Q: The target is a SpoIIAA-like protein from Comamonas, possibly one domain of it, and the binder is a nanobody.
Target sequence: MTCDLQRWPLVRSVYDQAMDLQHYSSQLDNWALWLARKEPFALLRIYRSAAALQHPEGSAPLAKAWLQNTVPRLKGAVMAMATVVPASEYETLKQFPAGKLLGINAELFVEEAEAMDWLTAQMAAYAAQH
Starting nanobody: EVQLVESGGGQVETGGSLRLSCQASGSISDGMYLAWFRQRPGKEREFVATIDSEGSIKTYGSSVKGRFTISRDNAKSTVYLQMNSLKPEDTAVYYCYAYILFLTSWGQGTQVTVSS

This is the structural model for those sequences.
């Protein structure tokens, strides 16, 4: 698992294997750090295996707390979020619109190149409005 | 890993009913979507039903709409699938599925067999 801020305002995160609870908690905490910059940002989240999507035990209470505390702060802060998943997981995950849950502009992809093209267009559209 | 354990599968005649249950280890919290998928013999796993965290929004696959009902009881950490008017083509392994905030979990599956 890696998180790259060198292309800010683009945050790129890569998940290769199942997370334990500590890593999951740290990933949720990173959102507070990004929001504290007080600059709109975009996310590219890349899951490279089905194992990387597995819930660690104890994750549900952390996710609930994060949603209650963080979702109200996302409006106007997140330009767009693109999520890339293995092709085997795409049909399952498209049933769950993450953008609606978070109140942000979000889309699901199987190819990183397509996700980047979409994300680049969304960031440009955001800049034109602000 | 969040564990999901299905129960209530079995053998039933065409036109009959079954109720599947899925119990999660740990709490089913606000923000967790719950779903049922199934895998029919020789087919890929397919969507059956989903229910949002509050239980207010339910979505069904076209082949089961009107016959199956999804529900949840968060106090018991349980999701249900009421299956009515069962047909032989409903024969499958039924899997419980949970989605919360970027992560997913699958149950082990329960067999449903509908005889002619």
């Amino acid at each position: 698992m890696t998180c790259d801020l060198q292309r800010w305002p683009l945050v790129r995160s890569v998940y290769d294997q199942a997370m334990d609870l500590q890593h999951y908690s740290s990933q949720l905490d990173n959102w507070a750090l990004w929001l504290a910059r007080k600059e709109p940002f975009a996310l590219l989240r890349i899951y490279r295996s089905a194992a990387a999507l597995q819930h660690p035990e104890g994750s549900a209470p952390l996710a609930k707390a994060w949603l209650q505390n963080t979702v109200p702060r996302l409006k106007g802060a997140v330009m767009a979020m693109a999520t890339v998943v293995p092709a085997s997981e795409y049909e399952t995950l498209k049933q769950f619109p993450a953008g609606k849950l978070l109140g942000i502009n979000a889309e699901l992809f199987v190819e990183e190149a397509e996700a980047m093209d979409w994300l680049t267009a969304q960031m440009a559209a955001y800049a034109a409005q602000h | 890993e969040v564990q999901l354990v299905e129960s209530g599968g079995g053998q039933v005649e065409t036109g009959g009913s079954l109720r599947l249950s899925c119990q999660a280890s740990g709490s089913i919290s606000d923000g967790m979507y719950l779903a049922w998928f199934r895998q029919r013999p020789g087919k890929e796993r397919e969507f059956v039903a989903t229910i949002d965290s509050e239980g207010s929004i339910k979505t069904y696959g076209s082949s089961v709409k009107g016959r199956f009902t999804i529900s949840r009881d968060n106090a018991k950490s349980t999701v249900y699938l009421q299956m009515n008017s069962l047909k032989p083509e409903d024969t499958a392994v039924y899997y419980c599925y949970a989605y919360i905030l970027f992560l997913t979990s699958w149950g082990q599956g329960t067999q449903v067999t509908v005889s002619s």
The structures are a prediction model's output, and each mutation's effect is read by comparing that model's scores for the interface, so nothing here is measured. Counting residues straight along each chain, what does Tyr33His do in CDR1?

A: In the starting nanobody, Tyr33 packs against the target's Phe96. The mutant is predicted to bind more tightly, so His33 joins the reference. The new histidine still packs on Phe96, while the nanobody's Ser29 loses its contact with target Lys64. Histidine is smaller than tyrosine but keeps a flat ring, which may be why the contact survives. The contacts don't explain the gain itself.

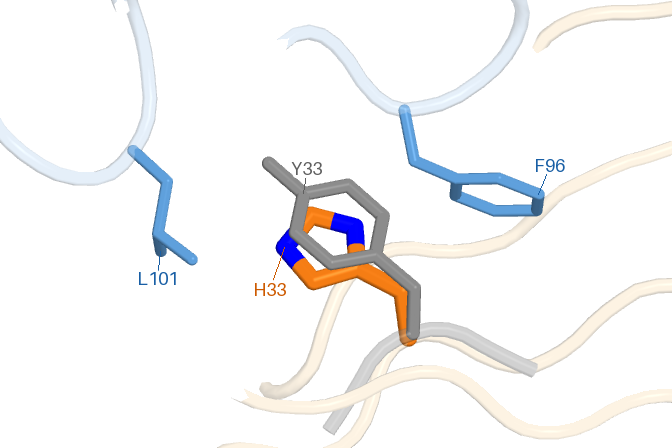
Close-up of Tyr33His, with the old side chain in gray, the new one in orange and the target's Phe96 and Leu101 in blue. These views use one predicted model apiece and draw its polar contacts as dashes; a bond that most other predictions lack is treated as absent in the text.

Q: Next, Ala35Val + Thr50Asn + Leu103Phe + Thr104Pro, spread over all three CDRs. What do those residues touch in the reference?

A: Ala35 and Thr50 both pack on target Phe96. Leu103 sits among the target's Tyr24, Leu53, Gln54, His55 and Pro56, with a backbone hydrogen bond to His55. Thr104 pairs backbone to backbone with Leu53 and His55. The mutant is predicted to destabilize the complex severely, and the reference stays as it is. The model can't place the new side chains reliably, so there are no new contacts to interpret. With four mutations arriving together, the loss can't be pinned on any one of them.

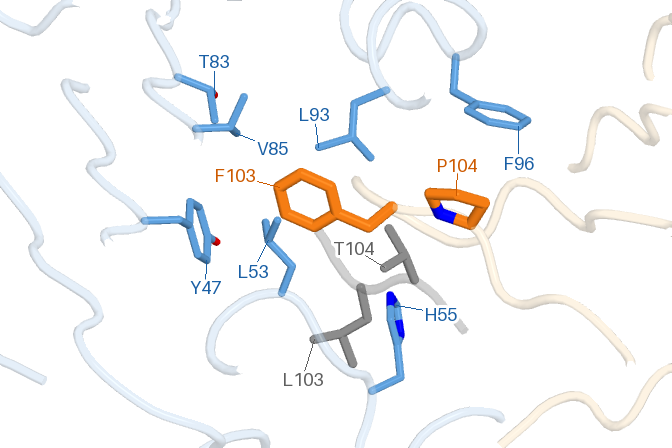
Close-up of Leu103Phe + Thr104Pro, with target residues including Tyr47, Leu53, His55 and Phe96.

Q: What about Leu101Asn + Thr104Tyr + Ser105Gln, all in CDR3?

A: In the reference, Leu101 packs on the target's Leu28, Ala63 and Trp66 and makes a backbone hydrogen bond to Tyr24. Thr104 holds its backbone pairing with Leu53 and His55, and Ser105 only grazes His55. Computed binding goes down sharply, and none of the three is kept. The interface is too uncertain to read new contacts from. Polar asparagine is probably a poor match for the largely nonpolar surface under Leu101, but the other two mutations may share the blame.

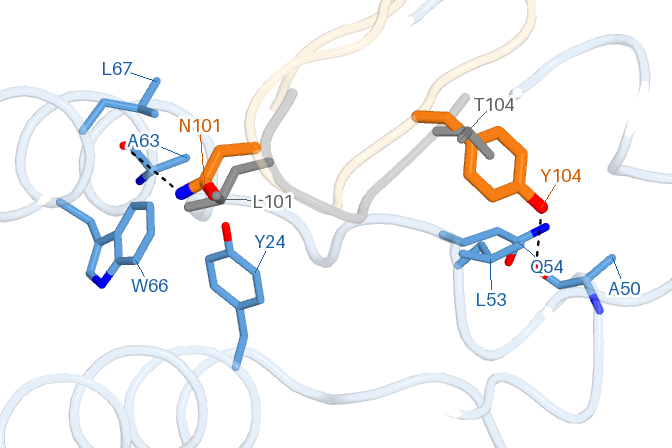
Close-up of Leu101Asn + Thr104Tyr, with target residues including Tyr24, Leu53, Ala63 and Trp66.

Q: Now a single mutation, Phe102Leu, again in CDR3?

A: Phe102 packs on the target's Trp31, Arg45, Met81 and Leu102. Its replacement is predicted to impair binding, and Phe102 stays in the reference. Leu102 of the nanobody turns to a different set of target residues: Tyr47, Leu53 and Leu93. Elsewhere, Val2 loses its backbone pairing with His55, Phe37 its contact with Gln95, and Leu101 its backbone hydrogen bond to Tyr24. Leucine is smaller than phenylalanine, so it may fill this site less well while the rest of the loop is unchanged.

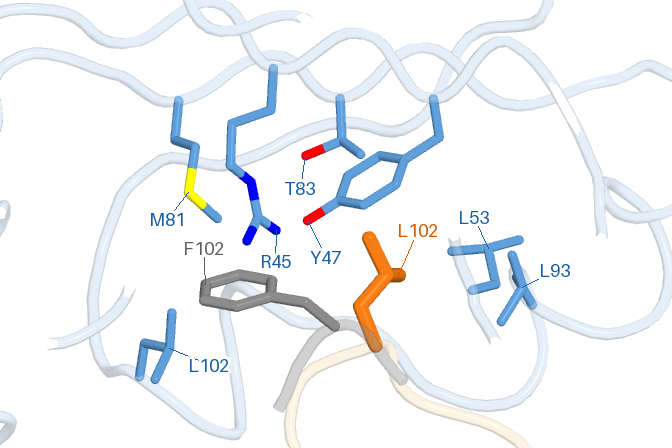
Close-up of Phe102Leu, with target residues including Arg45, Tyr47, Leu53, Met81 and Leu93.

Q: And Ser27Trp + Phe102Gln + Thr104Phe?

A: Ser27, in CDR1, lies at the edge of the interface, just within reach of target Ala60 and Pro61. Phe102 has the packing already described, and Thr104 its backbone pairing with Leu53 and His55. This mutant ranks far worse, so the reference is unchanged. Once more the modelled interface is too unsure to show where the new side chains go. Polar glutamine is a likely weak point where phenylalanine was packing, though the two bulky aromatic residues arrive at the same time.

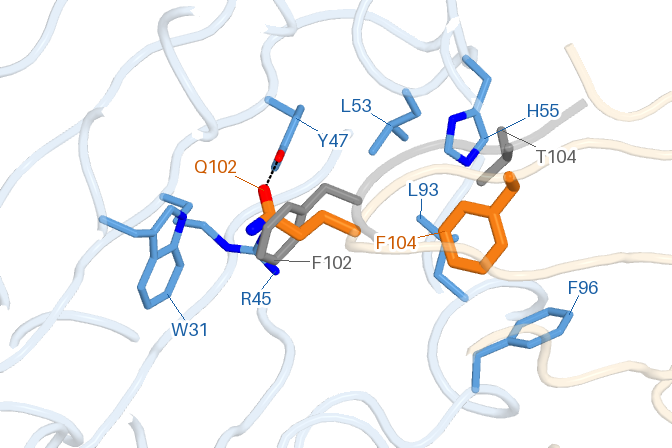
Close-up of Phe102Gln + Thr104Phe, with target residues including Trp31, Arg45, Leu53 and His55.

Q: Phe102Leu returns in the next mutant, alongside Tyr99Ile, Leu103Gly and Thr104Gly. What is at stake there?

A: A good deal of CDR3. Tyr99 packs on target Leu93 and Phe96, Phe102 on its four partners, Leu103 on the patch from Tyr24 to Pro56, and Thr104 pairs with Leu53 and His55. The mutant is predicted to improve binding, and all four mutations enter the reference.

Ile99 keeps Phe96 but drops Leu93. Leu102 packs on Tyr47, Leu53 and Leu93 and adds a backbone hydrogen bond to His55. Ile100 gains Lys64. The two glycines make only faint contact, Val2 loses His55, and Leu101 loses its hydrogen bond to Tyr24. Fewer contacts with a better prediction is a result the contacts don't explain. Since Phe102Leu alone ranks worse, the gain seems to need at least one of the other three mutations.

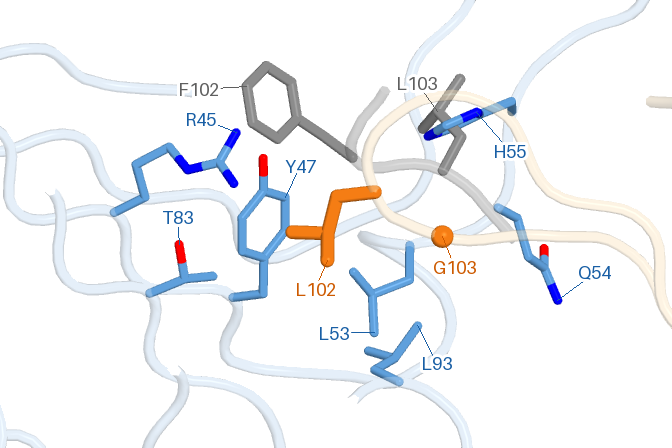
Close-up of Phe102Leu + Leu103Gly, with target residues including Arg45, Tyr47, Leu53, His55 and Leu93.

Q: What happens with Tyr97Glu, at the start of CDR3?

A: Tyr97 packs on the target's Thr92 and Phe96. Changing it to glutamate is predicted to weaken binding greatly, and the tyrosine stays. The glutamate has no dependable position in the model. Here the mutation stands alone, so the loss belongs to it: a negative charge has probably replaced an aromatic ring where the target offers a phenylalanine.

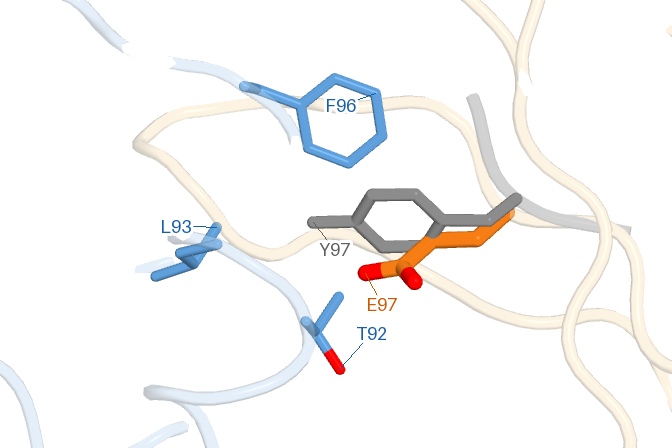
Close-up of Tyr97Glu, laid onto the earlier design's pose, with the target's Thr92, Leu93 and Phe96.

Q: Another glutamate, Met32Glu, this time in CDR1?

A: Met32 has only a glancing contact with target Ala60. The mutant is predicted to bind more weakly, so Met32 remains. Glu32 makes the same glancing contact, and the nanobody's Phe37 even picks up packing on Phe96. A charge in place of a nonpolar side chain may carry some cost, but the contacts themselves show no clear reason.

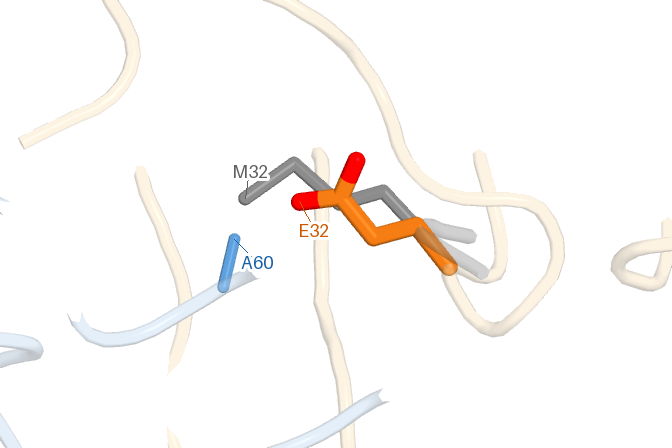
Close-up of Met32Glu, with the target's Ala60.

Q: Asp30Glu + His33Asn + Ile99Leu + Leu101Tyr covers both CDR1 and CDR3. Does it change anything?

A: In the reference, Asp30 packs on target Lys64 and forms a salt bridge with it. His33 and Ile99 pack on Phe96, and Leu101 on Ala63, Trp66 and Leu67. Computed binding is essentially level, and the reference is left as it was.

Glu30 keeps the salt bridge, while Asn33 and Leu99 keep Phe96, with Asn33 also reaching the target's own Leu101. Tyr101 packs on Gln27, Leu28 and Trp66 and hydrogen-bonds to Trp31 and Arg45. Against that, Ile100 loses Ala63 and Lys64. The gains and losses may roughly cancel.

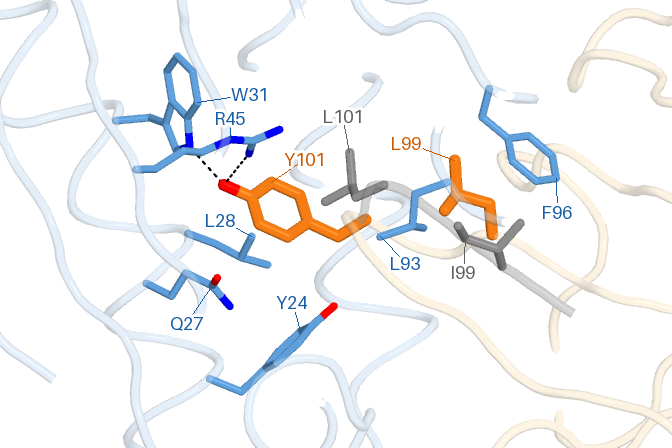
Close-up of Leu101Tyr + Ile99Leu, with target residues including Gln27, Leu28, Trp31, Arg45 and Phe96.

Q: How does Ser29Val + Tyr97His + Leu101Val fare?

A: Ser29 only brushes target Lys64, but Tyr97 packs on Thr92 and Phe96, and Leu101 on Ala63, Trp66 and Leu67. The mutant ranks much worse and is dropped. No trustworthy arrangement of the new residues emerges. Histidine is smaller than tyrosine and valine smaller than leucine, so two packing positions may be underfilled at once, but the model doesn't separate their effects.

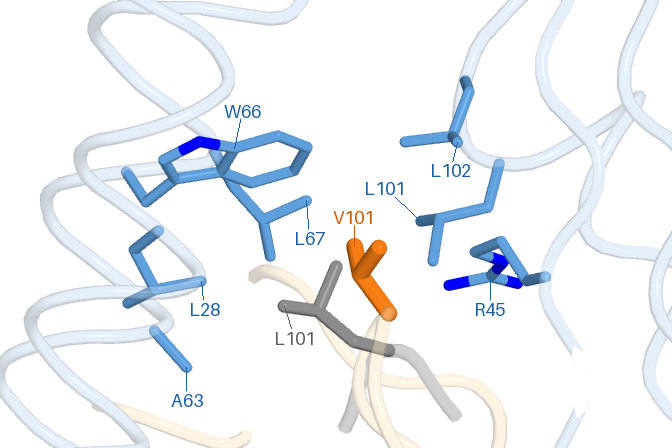
Close-up of Leu101Val, with target residues including Leu28, Arg45, Ala63, Trp66 and Leu67.

Q: Ser53Val, in CDR2, looks remote from the target. Is it?

A: Yes, Ser53 has no steady contact with the target. Even so, the mutation is predicted to impair binding, and serine is retained. Val53 makes no steady contact either. Phe37 gains Phe96, while Ile100 loses Lys64. Those small shifts don't really account for the result.

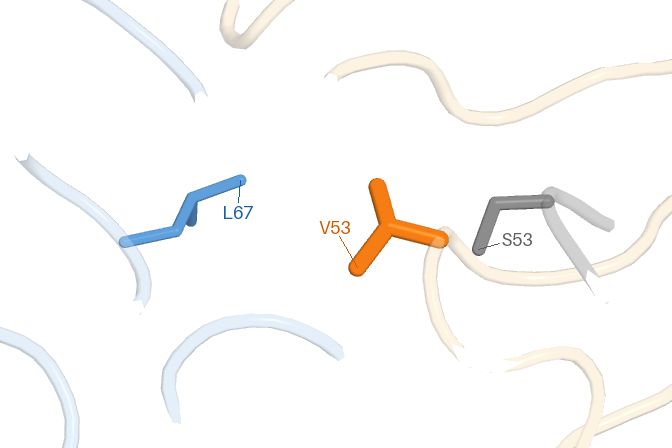
Close-up of Ser53Val, with the target's Leu67.

Q: Then Ile100Pro + Leu101Tyr + Gly103Ala, back in CDR3?

A: Ile100 packs on the target's Ala63, Lys64 and Leu67, and its neighbor Leu101 on Ala63, Trp66 and Leu67. Gly103 sits lightly near Leu53, His55 and Leu93. The complex is predicted to be strongly destabilized, and the reference doesn't change. Where the new residues settle can't be told. Proline is rigid and may not suit the loop, but that is only one possibility among three mutations.

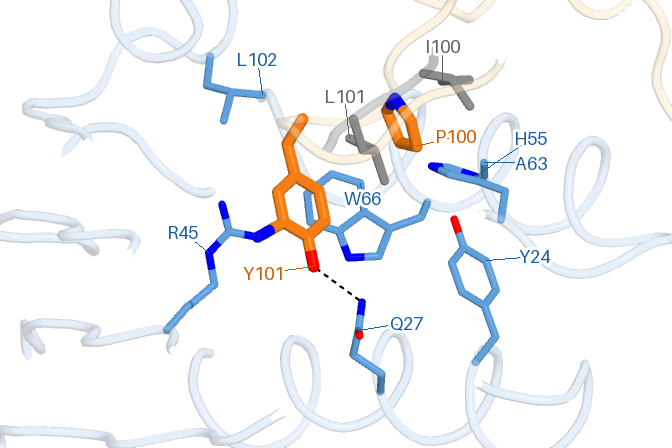
Close-up of Leu101Tyr + Ile100Pro, with target residues including Gln27, Arg45, His55, Ala63 and Trp66.

Q: Met32Glu comes back with two companions, as Gly31Phe + Met32Glu + Asp52Glu. What do the old residues contribute?

A: Very little. Gly31 is barely in reach of target Lys64, Met32 skims Ala60, and Asp52, in CDR2, has no steady contact. Yet this mutant is predicted to stabilize the complex, and all three mutations are carried forward.

Phe31 now packs on Ala60, and Glu32 on Leu67 and the target's Leu101. Glu52 still touches nothing steadily. Phe37 gains Phe96, the nanobody's existing Glu54 forms a salt bridge with Lys64, and Thr50 loses Phe96. The added nonpolar packing and the charge pair probably help. Met32Glu alone ranks worse, so its companions appear to matter, though which one does is unresolved.

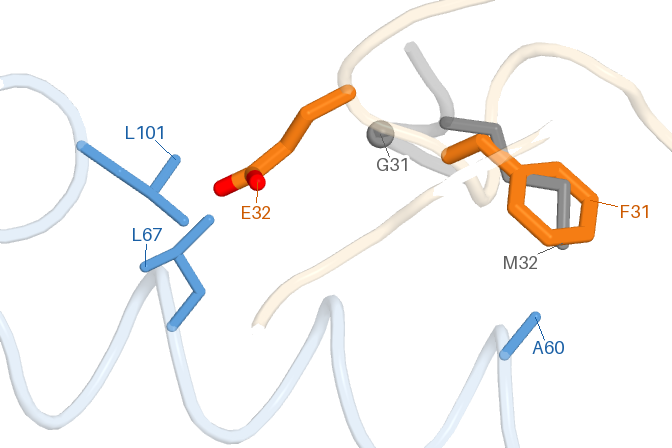
Close-up of Met32Glu + Gly31Phe, with the target's Ala60, Leu67 and Leu101.

Q: With those in place, what does Tyr97Arg + Leu101Phe + Gly103Ala + Gly104Ser do?

A: Tyr97 and Leu101 have their usual packing, Gly103 makes a backbone hydrogen bond to target His55, and Gly104 lies loosely by Leu53 and His55. Computed binding falls steeply, and the reference holds.

The whole nanobody shifts on the target. Arg97 hardly reaches Thr92 and loses Phe96. Phe101 packs on Trp66, Leu67 and the target's Leu101 and Leu102. Ala103 keeps its hydrogen bond and packs on His55, Ser59 and Ala60, while Ser104 stays only near His55. Trading an aromatic ring for a positive charge at position 97 is a plausible cause, but not an isolated one.

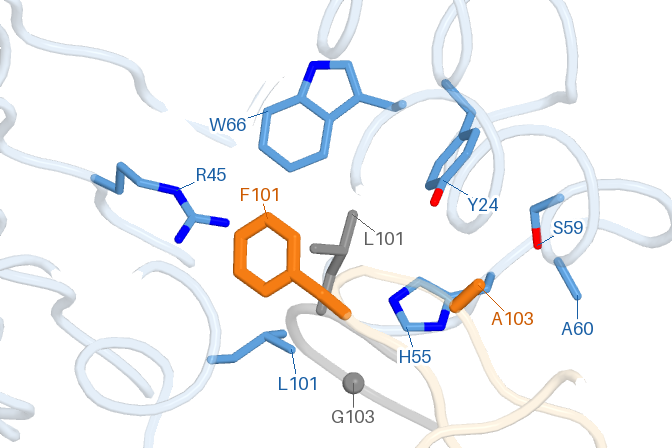
Close-up of Leu101Phe + Gly103Ala, with target residues including His55, Ser59, Ala60 and Trp66.

Q: Ile100Thr is a gentler change. Is it tolerated?

A: Ile100 makes a backbone hydrogen bond to target His55 and packs on Ala60, Ala63 and Lys64. The mutant is predicted to bind more weakly, so isoleucine stays. Thr100 keeps the hydrogen bond and packs on His55 and Ala63, but gives up Ala60 and Lys64. Gly104 gains a backbone pairing with Leu53, which evidently doesn't compensate. Threonine is smaller and more polar, a likely reason for the loss.

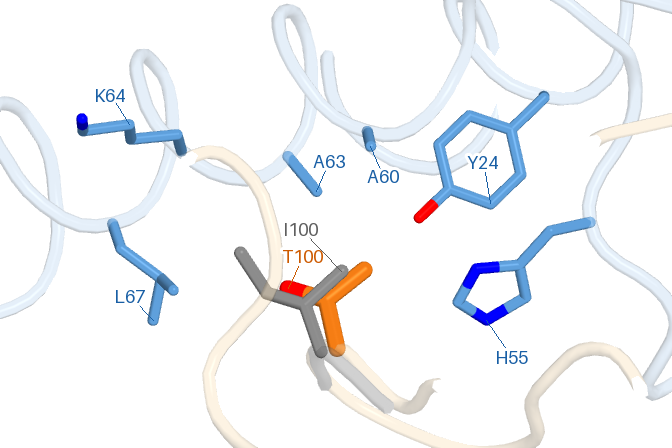
Close-up of Ile100Thr, with target residues including His55, Ala60, Ala63 and Lys64.

Q: And Ile99Pro, one position earlier?

A: Ile99 packs on target Phe96. This mutant ranks worse as well, and the reference is unchanged. Pro99 still packs on Phe96, so the direct contact isn't what fails. Around it, Ser29 loses a backbone hydrogen bond to Lys64, Glu54 loses its salt bridge with the same lysine, and Ile100 loses Ala63. Asp30 does regain a salt bridge with Lys64. Proline's rigidity may disturb the neighboring contacts.

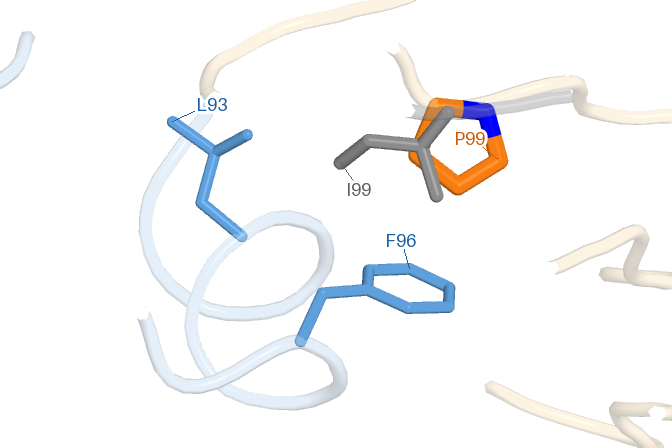
Close-up of Ile99Pro, with the target's Leu93 and Phe96.

Q: What about Asp30His + Tyr97Asn + Ile99Val + Gly104Asn?

A: Asp30 packs on target Ala60 and Pro61, Tyr97 on Thr92 and Phe96, and Ile99 on Phe96, with Gly104 loosely placed near Leu53 and His55. The mutant is predicted to bind far more weakly, and nothing is kept.

His30 and Val99 hold their old contacts, and Asn104 gains a backbone pairing with Leu53. Asn97, however, barely meets Thr92 and Phe96. Glu54 also loses Lys64, and the nanobody's Leu102 loses Leu53 and Leu93. Small, polar asparagine in place of tyrosine is a likely contributor, though four mutations are mixed here.

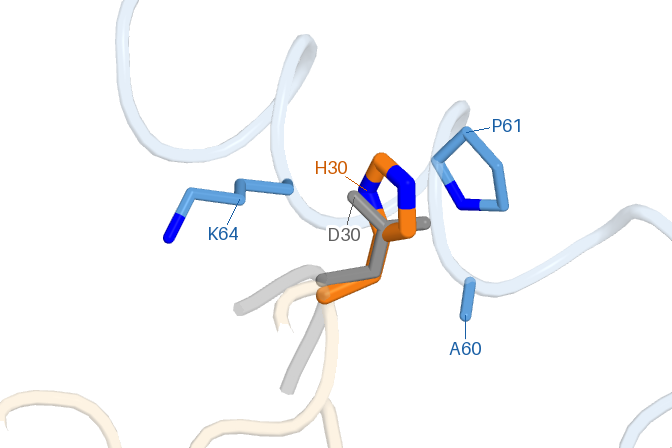
Close-up of Asp30His, with the target's Ala60, Pro61 and Lys64.

Q: Leu101Tyr + Gly103Tyr + Gly104Asp puts larger side chains into CDR3. Does the target accept them?

A: Leu101 packs on Ala63, Trp66 and Leu67, Gly103 has its backbone hydrogen bond to His55, and Gly104 has only light contact. The model predicts a heavy loss of binding, and the reference stands.

New contacts are plentiful. Tyr101 hydrogen-bonds to Arg45 and packs around Trp66. Tyr103 packs on Met19, Tyr24, Tyr47, Leu53 and His55 and hydrogen-bonds to Gln27, Arg45 and Tyr47. Asp104 pairs with Leu53 and His55 through its backbone. But Asp104 also lies close to the target's Glu89, where like charges should repel, and the nanobody's Leu102 loses Leu53 and Leu93. More contacts don't guarantee a better prediction.

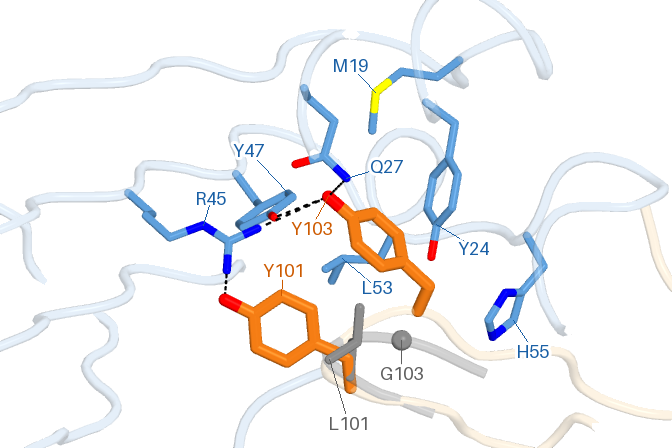
Close-up of Gly103Tyr + Leu101Tyr, with target residues including Tyr24, Gln27, Arg45, Tyr47 and His55.

Q: Which design is best overall, then?

A: The reference as it stands after Gly31Phe + Met32Glu + Asp52Glu. It also carries Tyr33His, Tyr99Ile, Phe102Leu, Leu103Gly and Thr104Gly, and it is predicted to bind far more tightly than the starting nanobody. Whether it binds in reality is unknown.
Final nanobody: EVQLVESGGGQVETGGSLRLSCQASGSISDFEHLAWFRQRPGKEREFVATIESEGSIKTYGSSVKGRFTISRDNAKSTVYLQMNSLKPEDTAVYYCYAIILLGGSWGQGTQVTVSS

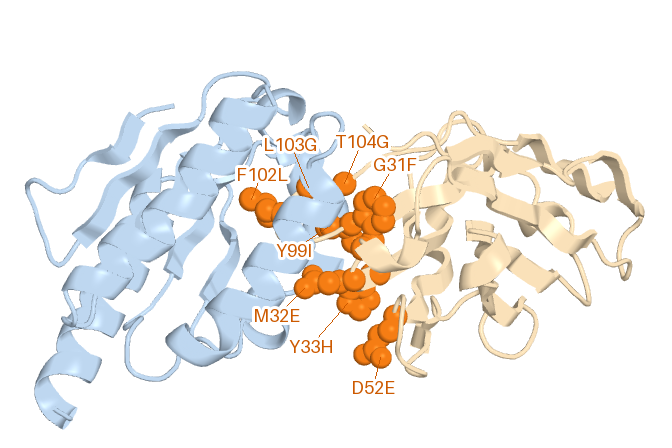
The whole final complex, with the target in pale blue, the nanobody in pale orange and the side chains that differ from the start as orange spheres.

Q: What does this target want from a binder?

A: The predictions favor a mostly nonpolar CDR3 surface. Position 97 calls for tyrosine, packed on target Thr92 and Phe96. Glutamate alone is very costly there, and histidine, arginine and asparagine all appear in mutants that fare badly. Position 99 suits isoleucine against Phe96. Leucine appears in a mutant that breaks even, but proline is best avoided. Position 100 favors isoleucine over the smaller, more polar threonine.

Leucine at 101 fits against Ala63, Trp66 and Leu67. Tyrosine there is part of one neutral mutant and two poor ones, so it is uncertain. Leucine at 102 works in the final loop, on Tyr47, Leu53, Thr83 and Leu93, but not as a lone change from phenylalanine in the earlier one. Glycine at 103 and 104 belongs to the best design, and every later mutant that replaces either does much worse, always with other mutations present.

In CDR1, histidine at 33 keeps an aromatic contact with Phe96, and phenylalanine at 31 packs on Ala60. Glutamate at 32 is favored only alongside its companions. Target Lys64 welcomes a negative partner, which Glu54 supplies in the final design. Negative charge is better kept away from Phe96 and Glu89. Finally, Ser53 shows that a residue without steady contact can still matter, so a distant position isn't automatically free to change.